# Residue replacements in a nanobody designed against a gamma carbonic anhydrase family protein

The starting design was a 118-residue nanobody (VHH) that sat with its three CDR loops against a patch of strands and loops on the target, a gamma carbonic anhydrase family protein from Bacteroidota. All structures were computed models of the complex, and all binding outcomes were predicted from them rather than measured.

Target sequence: MALIKSVRGFTPEFGENCFLADNAAIIGDVKMGRDCSIWFSTVLRGDVNSIRIGDGVNIQDGSVLHTLYEKSTIEIGDHVSVGHNVTIHGATIKDYALIGMGSTILDHAVVGEGAIVAAGSLVLSNTIIEPGSIWGGVPAKFIKKVDPAQAKELNQKIAHNYLMYSDWYK

Starting design: ELQLVESGGGLVQAGGSLTVSCAASGFQSSFPEMHWSRQAPGKERELVATIRRWDKIEYADTVKGRFTISRDNAKNTLYLQMNSLKPEDTAMYYCARKLGMFSDDYYWGQGTQVTVSG

Structure prediction before any mutation:
């Protein structure tokens, strides 16, 4: 059973058909939609500010979500994939984006719809990643733009696969 | 398949009240962002009231204090309670639903007419 903890009068809320791994920790002011999967050793800590997650999101093993007290929040749109060991701190990730494993996304960064952050990237505070673009590196820089509709379709397929994987755990 | 159906429009006297409803069906989403917009003859469609995915509410200045947006998630129904109605509130009222959490696109209903006389 995942650790579900109330803090400061806020209790995490989940939509239907969510998978929460047994050693995940979900704390405080966290709200997520339906068909989400939160994988092993993941920490969503909404104690100092809010975390909002849409529908069909997968947050993969070892990832950590936190914010700055009174200064930042996390908002993750629909059908986003967050790879293994990602740190998201106070950032916005729009619909259908893909965050490559091992990346760090800092406060007030915005990852646009269908955008891709390459594995191992550092997205600095206040960075604006345009929709349908691929960025990568330390610090992350623009690499190329792809068709937003094609990026959306590809990324949505990846997000859907994690829903299937979660069904194996019953 | 996907449907937004407005109802409850009609003729009402100035100073009166009216509730319009929007029934949603076929959508597979939690806590959707929805809004009411209106369009008077010869004018552009304008935003009236928004209820965001986790029930954060915003109103246009022209209706603030007089209109109340709400929803019943169990019935998939959005409401607009309109009080202290004025002739300038006469318009076709549309409900709309965002296609995604951050999408700029909406699915729109066909509208329901509200006419305020006097």
């Amino acid at each position: 059973m995942a650790l579900i903890k109330s803090v400061r009068g806020f209790t995490p809320e989940f939509g239907e058909n969510c998978f929460l791994a047994d050693n995940a920790a979900i704390i405080g002011d966290v709200k997520m939609g339906r068909d989400c999967s939160i994988w092993f050793s993941t920490v969503l800590r909404g104690d100092v500010n809010s975390i909002r997650i849409g529908d069909g999101v997968n947050i993969q093993d070892g990832s950590v979500l936190h914010t700055l007290y009174e200064k930042s929040t996390i908002e993750i749109g629909d059908h986003v994939s967050v790879g293994h060991n990602v740190t998201i701190h106070g950032a916005t990730i729009k619909d259908y984006a893909l965050i490559g494993m091992g990346s760090t996304i800092l406060d007030h960064a915005v990852v646009g719809e269908g955008a891709i952050v390459a594995a191992g990237s550092l997205v600095l505070s206040n960075t604006i990643i345009e929709p349908g673009s691929i960025w990568g590196g330390v610090p992350a820089k623009f690499i190329k733009k792809v068709d937003p509709a094609q990026a959306k379709e590809l990324n949505q397929k990846i997000a859907h696969n994690y829903l299937m994987y979660s069904d194996w755990y019953k | 398949e996907l449907q937004l159906v407005e109802s409850g429009g009609g003729l009402v006297q100035a100073g009166g009240s009216l509730t319009v409803s929007c029934a949603a069906s076929g959508f597979q989403s939690s806590f959707p962002e929805m809004h009411w917009s209106r369009q008077a003859p010869g004018k552009e469609r304008e935003l009236v009231a928004t209820i965001r995915r986790w029930d954060k509410i915003e109103y246009a200045d022209t209706v603030k204090g007089r209109f109340t947006i709400s929803r019943d998630n169990a019935k998939n129904t959005l409401y607009l309670q309109m009080n202290s109605l004025k002739p300038e509130d006469t318009a076709m009222y549309y409900c709309a639903r965002k296609l995604g959490m951050f999408s700029d696109d909406y699915y729109w209903g066909q509208g329901t007419q509200v006419t305020v006389s006097g």

Numbering runs sequentially along each chain, not by an antibody scheme. In CDR1, binder S29 and S30 hydrogen-bonded to target D55, and S30 also lay against target G33 and bonded to the backbone of target R34. In CDR2, R53 formed salt bridges with target D55 and D78, while W54 rested on target K31, R52 and I53.

In CDR3, M101 lay against target I76 and G77, and F102 against target E75, G77, T92, K94 and D95. The backbone of binder M101, F102 and S103 hydrogen-bonded to target D95, and that of M101 also to target D78. Each trial was made on the best design so far and compared with it.

## Trial 1: G100P

Replacing G100 in CDR3 with proline was predicted to weaken binding greatly. The glycine had only grazed target D78 and D95, and the variant could not be placed reliably on the target. Proline restricts the backbone and lacks an amide hydrogen, so it may have distorted the neighbouring stretch that bonded to these aspartates.

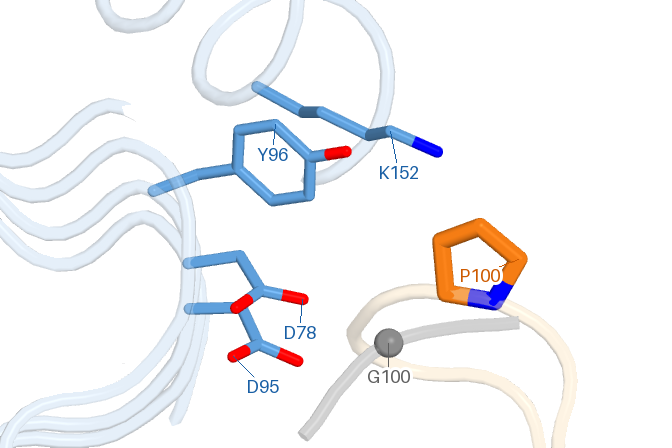
G100P overlaid on the earlier pose, with the old side chain in gray, the new one in orange, and target D78, D95, Y96 and K152 in blue. Dashes in these pictures mark polar contacts in a single prediction; some don't hold up in repeat predictions, and the text doesn't count them.

## Trial 2: W54Q/F102N

With W54Q/F102N, predicted affinity fell sharply. Binder W54 had covered target K31, R52 and I53, and F102 the surface around target T92 and K94. Smaller, polar amides left no dependable pose, plausibly because they buried less surface than the rings, although the two replacements were not separated.

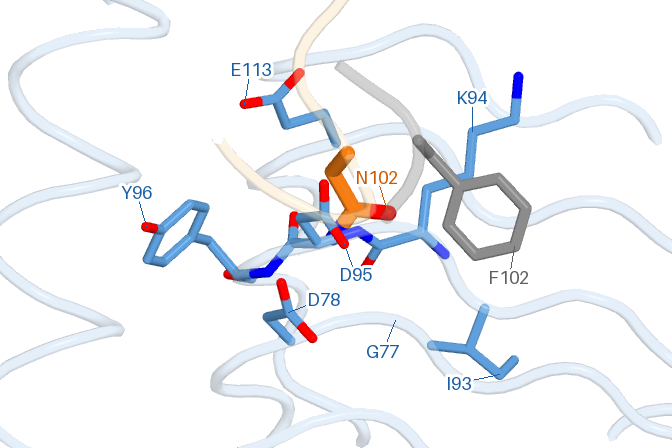
F102N overlaid on the earlier pose, near target G77, K94 and D95.

## Trial 3: M101L

The modelled interface deteriorated severely with M101L in CDR3. Methionine had fitted against target I76 and G77, whereas the leucine variant had no well-defined position. Both side chains are hydrophobic, which suggests that shape mattered: a flexible, unbranched chain may lie where a branched one cannot.

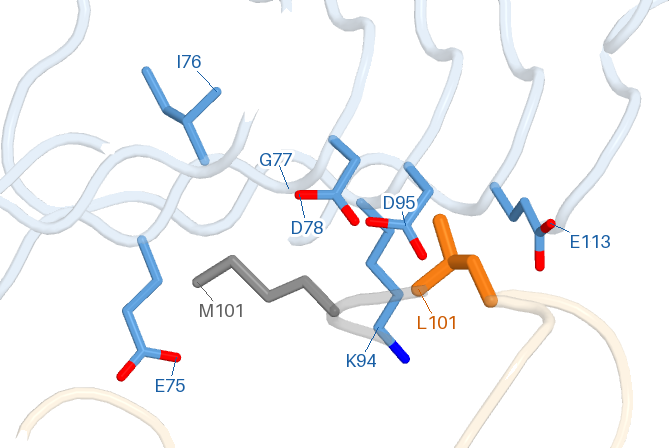
M101L overlaid on the earlier pose, beside target I76, G77 and D78.

## Trial 4: W54S/G100Y

Combining W54S in CDR2 with G100Y in CDR3 caused a large drop in predicted affinity. No reliable complex emerged. Serine removed the ring that had rested on target K31, R52 and I53, while tyrosine added bulk where glycine had skimmed target D78 and D95. Either could have been responsible.

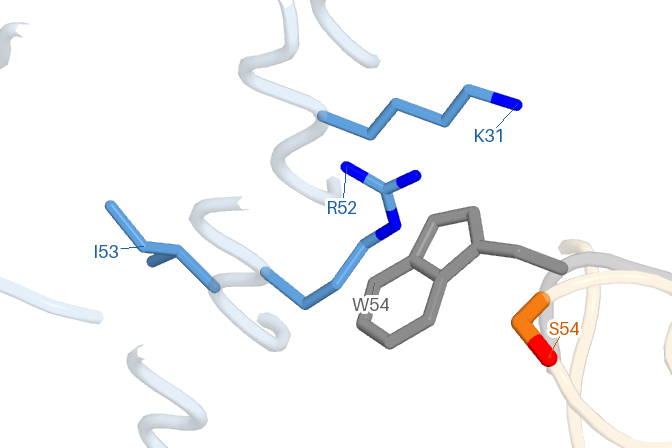
W54S overlaid on the earlier pose, with target K31, R52 and I53.

## Trial 5: F102W

F102W was predicted to weaken binding substantially. Phenylalanine had sat among target E75, G77, T92, K94 and D95, but with tryptophan the binder's placement became uncertain. Aromatic character alone was therefore insufficient, perhaps because the larger indole could not fit while the backbone stayed bonded to target D95.

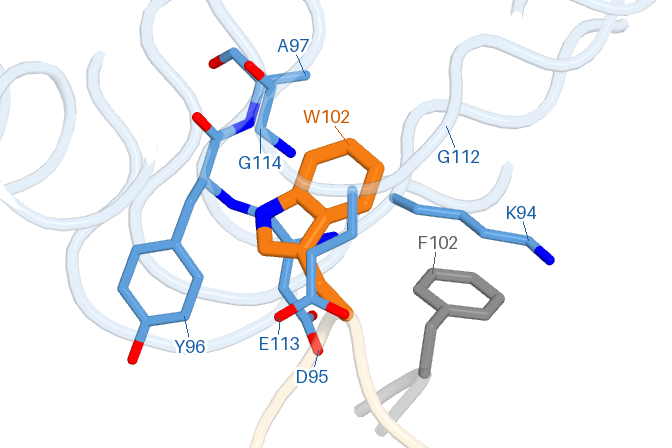
F102W overlaid on the earlier pose, near target K94, D95, Y96 and E113.

## Trial 6: S29R

Predicted affinity fell with S29R in CDR1. Serine had hydrogen-bonded to target D55. Arginine instead formed a salt bridge with target D35, but also came close to the positive charge of target R34, and binder S30 lost its bond to the R34 backbone. Repulsion and lost hydrogen bonding probably outweighed the new ion pair.

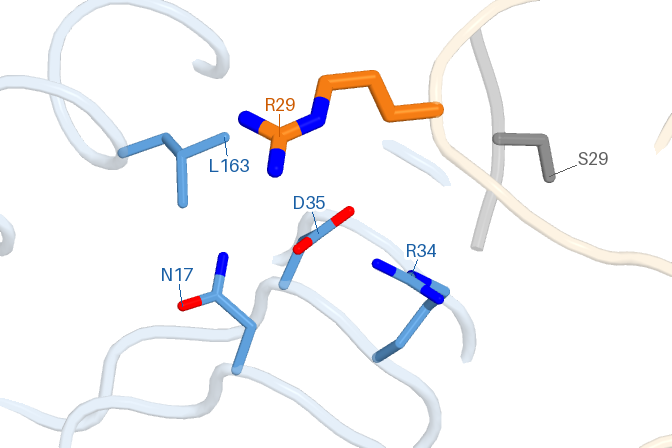
S29R near target R34 and D35, with the old binder overlaid on the new pose.

## Trial 7: F102Y

The replacement F102Y made the modelled interface far worse. The variant had no trustworthy pose, although it added only a hydroxyl to the ring that had lain against target T92, K94 and their neighbours. That group may have lacked room or a hydrogen-bonding partner. The starting design remained the best design so far.

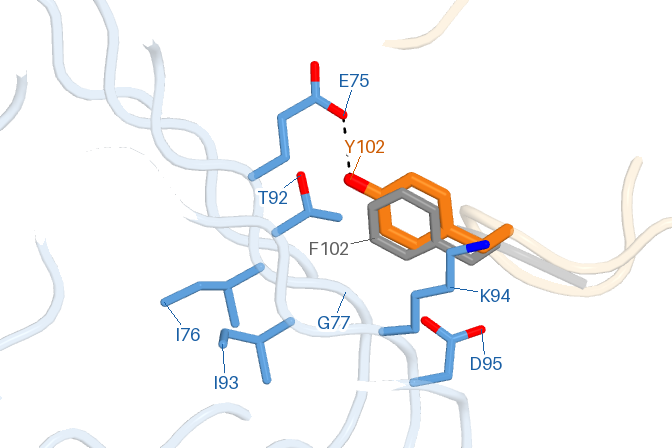
F102Y among target E75, G77, T92, K94 and D95.

## Trial 8: F31K

F31K in CDR1 was predicted to strengthen binding and was carried forward. Neither phenylalanine nor lysine made persistent contact with the target. Elsewhere, binder M101 gained contact with target R52, and S30 lost its bond to the backbone of target R34.

These contacts did not clearly explain the gain. Lysine may have complemented the site's acidic residues from a distance, or altered how the loop sat.

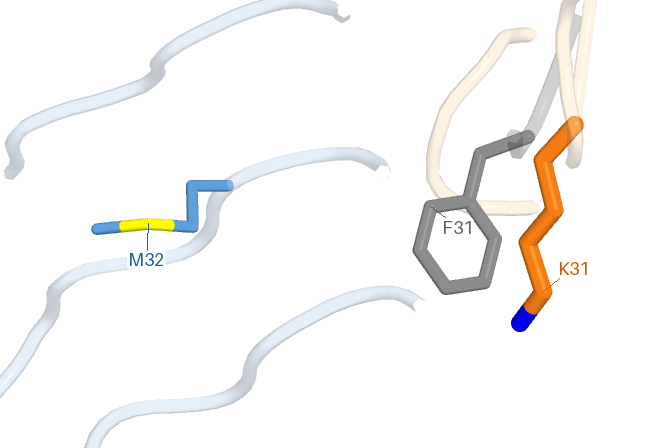
F31K in the binder, shown with target M32.

## Trial 9: Q28T/M101L

On the F31K design, Q28T/M101L lowered predicted affinity steeply. Binder Q28 in CDR1 had only brushed target R34, whereas M101 had lain against target R52, I76 and G77. The variant could not be positioned with confidence. Leucine was the likelier cause, since it had a similar effect alone in trial 3, but a contribution from Q28T could not be excluded.

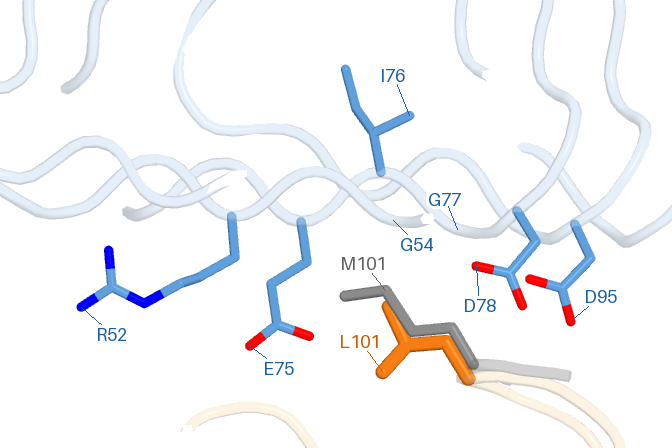
M101L beside target R52, I76, G77 and D78.

## Trial 10: S30G/G100A

The modelled interface improved with S30G/G100A, and both replacements joined F31K in the best design so far. In CDR3, A100 settled against target D78 and D95, which glycine had scarcely reached. In CDR1, G30 gave up the contact that serine had made with target R34, while neighbouring S29 gained a hydrogen bond to that arginine. Binder M101 lost its contact with target R52.

Alanine's methyl group may have filled a small gap and steadied CDR3, and glycine may have let CDR1 rearrange. Neither replacement was tested alone, so the gain belonged to the pair.

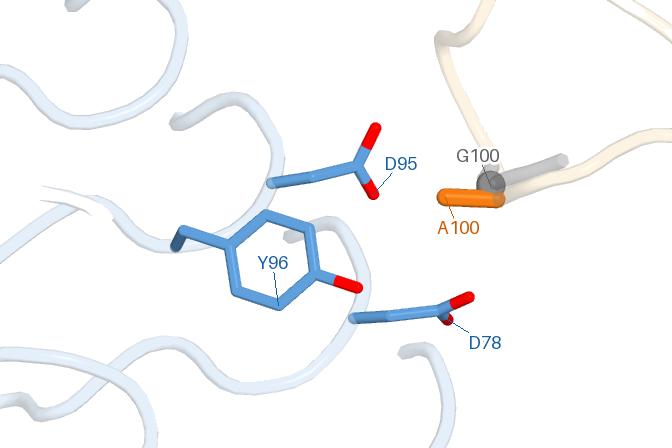
G100A with target D78, D95 and Y96.

## Trial 11: R53F/F102E

A large fall in predicted affinity followed R53F/F102E. The models gave no credible placement. Phenylalanine could not reproduce the salt bridges from binder R53 to target D55 and D78, and glutamate put a negative charge where F102 had touched target E75 and D95. Both looked poorly suited to this acidic surface, though their individual effects were unknown.

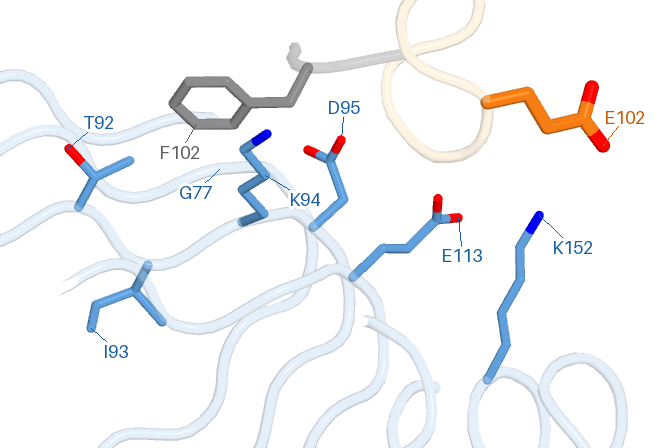
F102E overlaid on the earlier pose, near target T92, K94, D95 and E113.

## Trial 12: S29T/F102P

S29T/F102P was predicted to weaken binding severely. Binder S29 had hydrogen-bonded to target R34, and the F102 backbone to target D95, but the variant's pose was too uncertain to assign new contacts. Proline removed both the aromatic ring and the backbone amide hydrogen, a plausible cause that could not be separated from the added methyl group at position 29.

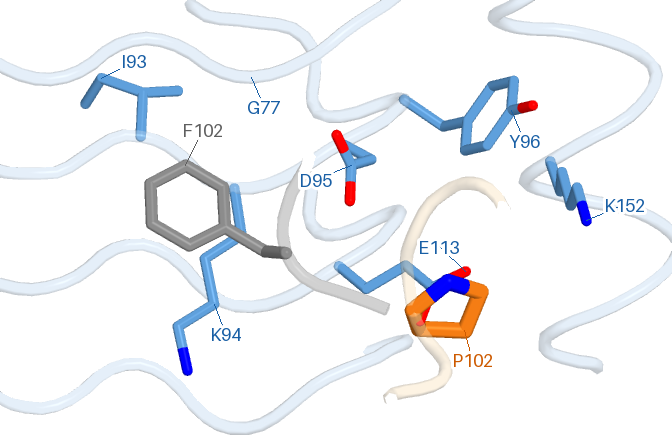
F102P overlaid on the earlier pose, beside target G77, K94 and D95.

## Trial 13: M101T

With M101T, the modelled interface deteriorated greatly. No stable placement replaced the one in which methionine had met target I76 and G77. Threonine is shorter, more polar and branched next to the backbone. Together with the leucine result, this suggested a need for methionine's reach and flexibility.

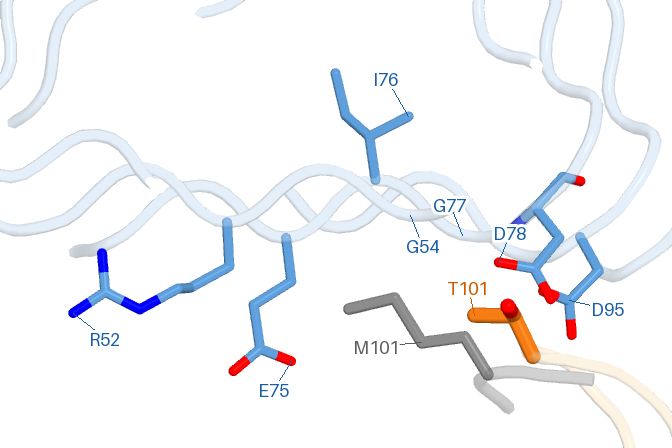
M101T overlaid on the earlier pose, near target R52, I76 and G77.

## Trial 14: W54Y/F102V

Predicted affinity dropped sharply for W54Y/F102V. The variant lacked a reliable pose. Tyrosine kept a ring where binder W54 had rested on target K31 and R52, whereas valine was probably too short to span the F102 site around target T92 and K94. This trial alone could not apportion the loss.

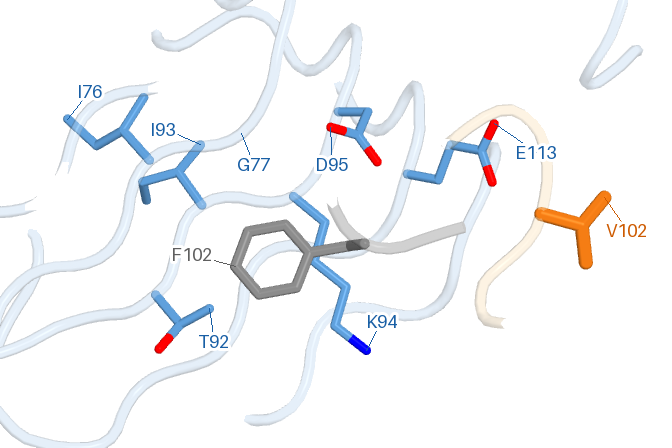
F102V overlaid on the earlier pose, with target G77, T92, K94 and D95.

## Trial 15: S29N/W54F

The pair S29N/W54F was predicted to weaken binding. Binder N29 kept the backbone hydrogen bond to target R34 but lost the one made by the serine side chain. F54 still lay on target K31 and R52 and also touched M32. The missing bond, the smaller ring or both may have accounted for the decline.

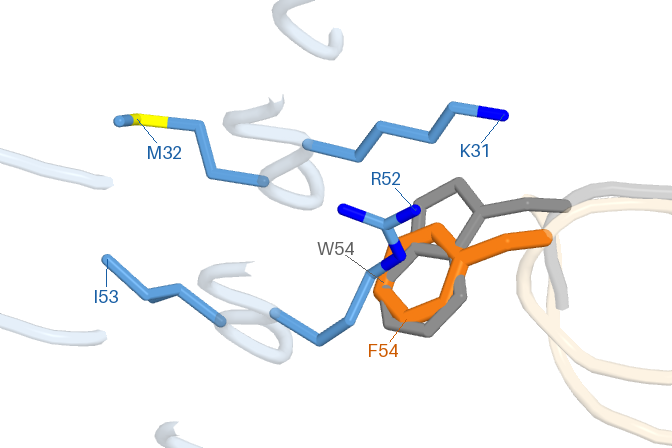
W54F beside target K31, M32, R52 and I53.

## Trial 16: W54Y

On its own, W54Y lowered predicted affinity. Tyrosine retained the contacts with target K31 and R52 and added a hydrogen bond to the backbone of target I53. That bond apparently did not compensate for losing the broad indole, which can cover more of the long lysine and arginine side chains. The loss was smaller than in trial 14, implicating F102V in the additional damage there.

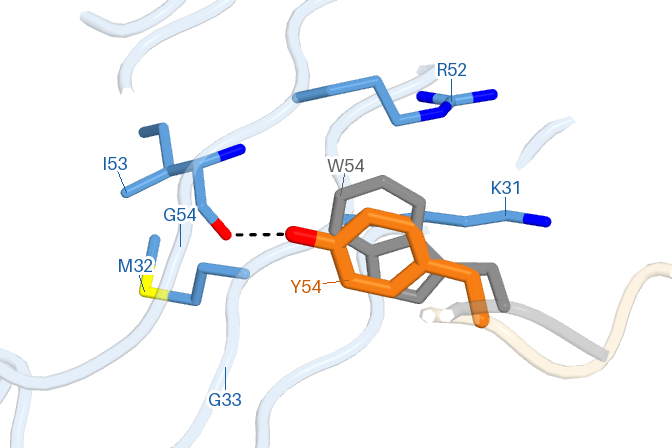
W54Y with target K31, R52 and I53.

## Trial 17: W54S

The single replacement W54S produced a steep fall in predicted affinity. Without a ring to lie across target K31 and R52, the binder had no convincing pose. Designs with phenylalanine or tyrosine here could still hold one, which supported the inference that aromatic surface helped anchor CDR2.

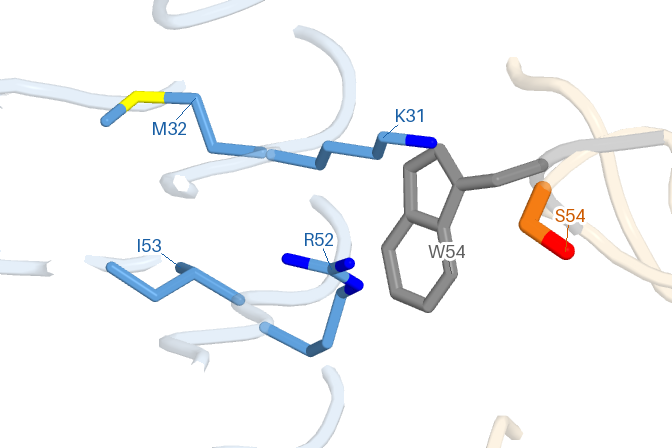
W54S overlaid on the earlier pose, near target K31, M32, R52 and I53.

## Trial 18: S29W/S103H

The modelled interface became much worse with S29W/S103H. Binder S29 had hydrogen-bonded to target R34, while S103 in CDR3 was by then only lightly touching target D95. The variant's position was unresolved. Either larger side chain might have crowded the interface, and tryptophan also removed the hydroxyl that had bonded to target R34.

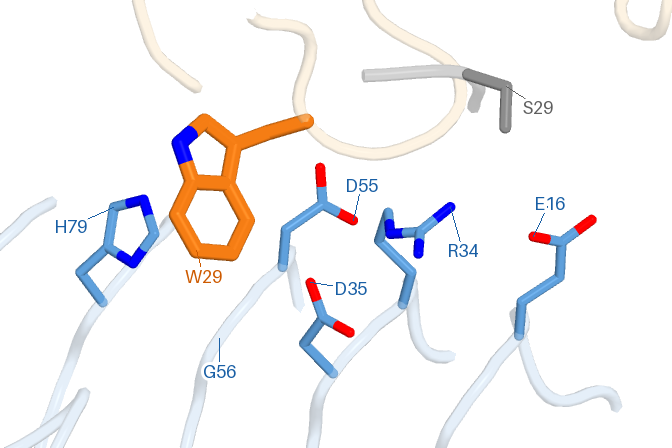
S29W overlaid on the earlier pose, near target R34, D35 and D55.

## The S30G/F31K/G100A design

The best design overall came from trial 10 and carried S30G/F31K/G100A. Its predicted binding was far stronger than that of the starting design, and its interface was modelled with confidence.

Final design: ELQLVESGGGLVQAGGSLTVSCAASGFQSGKPEMHWSRQAPGKERELVATIRRWDKIEYADTVKGRFTISRDNAKNTLYLQMNSLKPEDTAMYYCARKLAMFSDDYYWGQGTQVTVSG

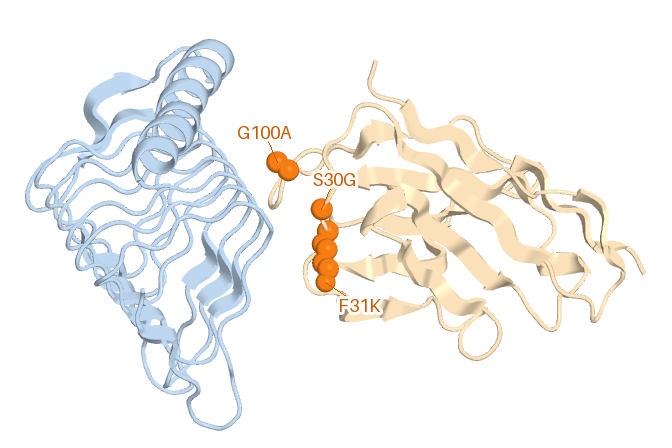
The whole final complex, with the target in pale blue, the binder in pale orange and the side chains changed by S30G/F31K/G100A as orange spheres.

The predictions favored a binder whose CDR3 backbone hydrogen-bonded to target D78 and D95, with a flexible, unbranched methionine at 101 against target I76 and G77, and a phenylalanine at 102 among target E75, G77, T92, K94 and D95. In CDR2, they favored a broad tryptophan ring at 54 over target K31 and R52. Binder R53 supplied a positive charge for target D55 and D78, although it was never replaced alone. In CDR1, a small serine at 29 provided hydrogen bonds to target R34.

The predicted gains lay beside these anchors: lysine at binder position 31, and glycine at 30 together with alanine at 100. The models argued against proline at 100, branched side chains at 101, smaller residues at 54, arginine at 29, and even close aromatic relatives of phenylalanine at 102.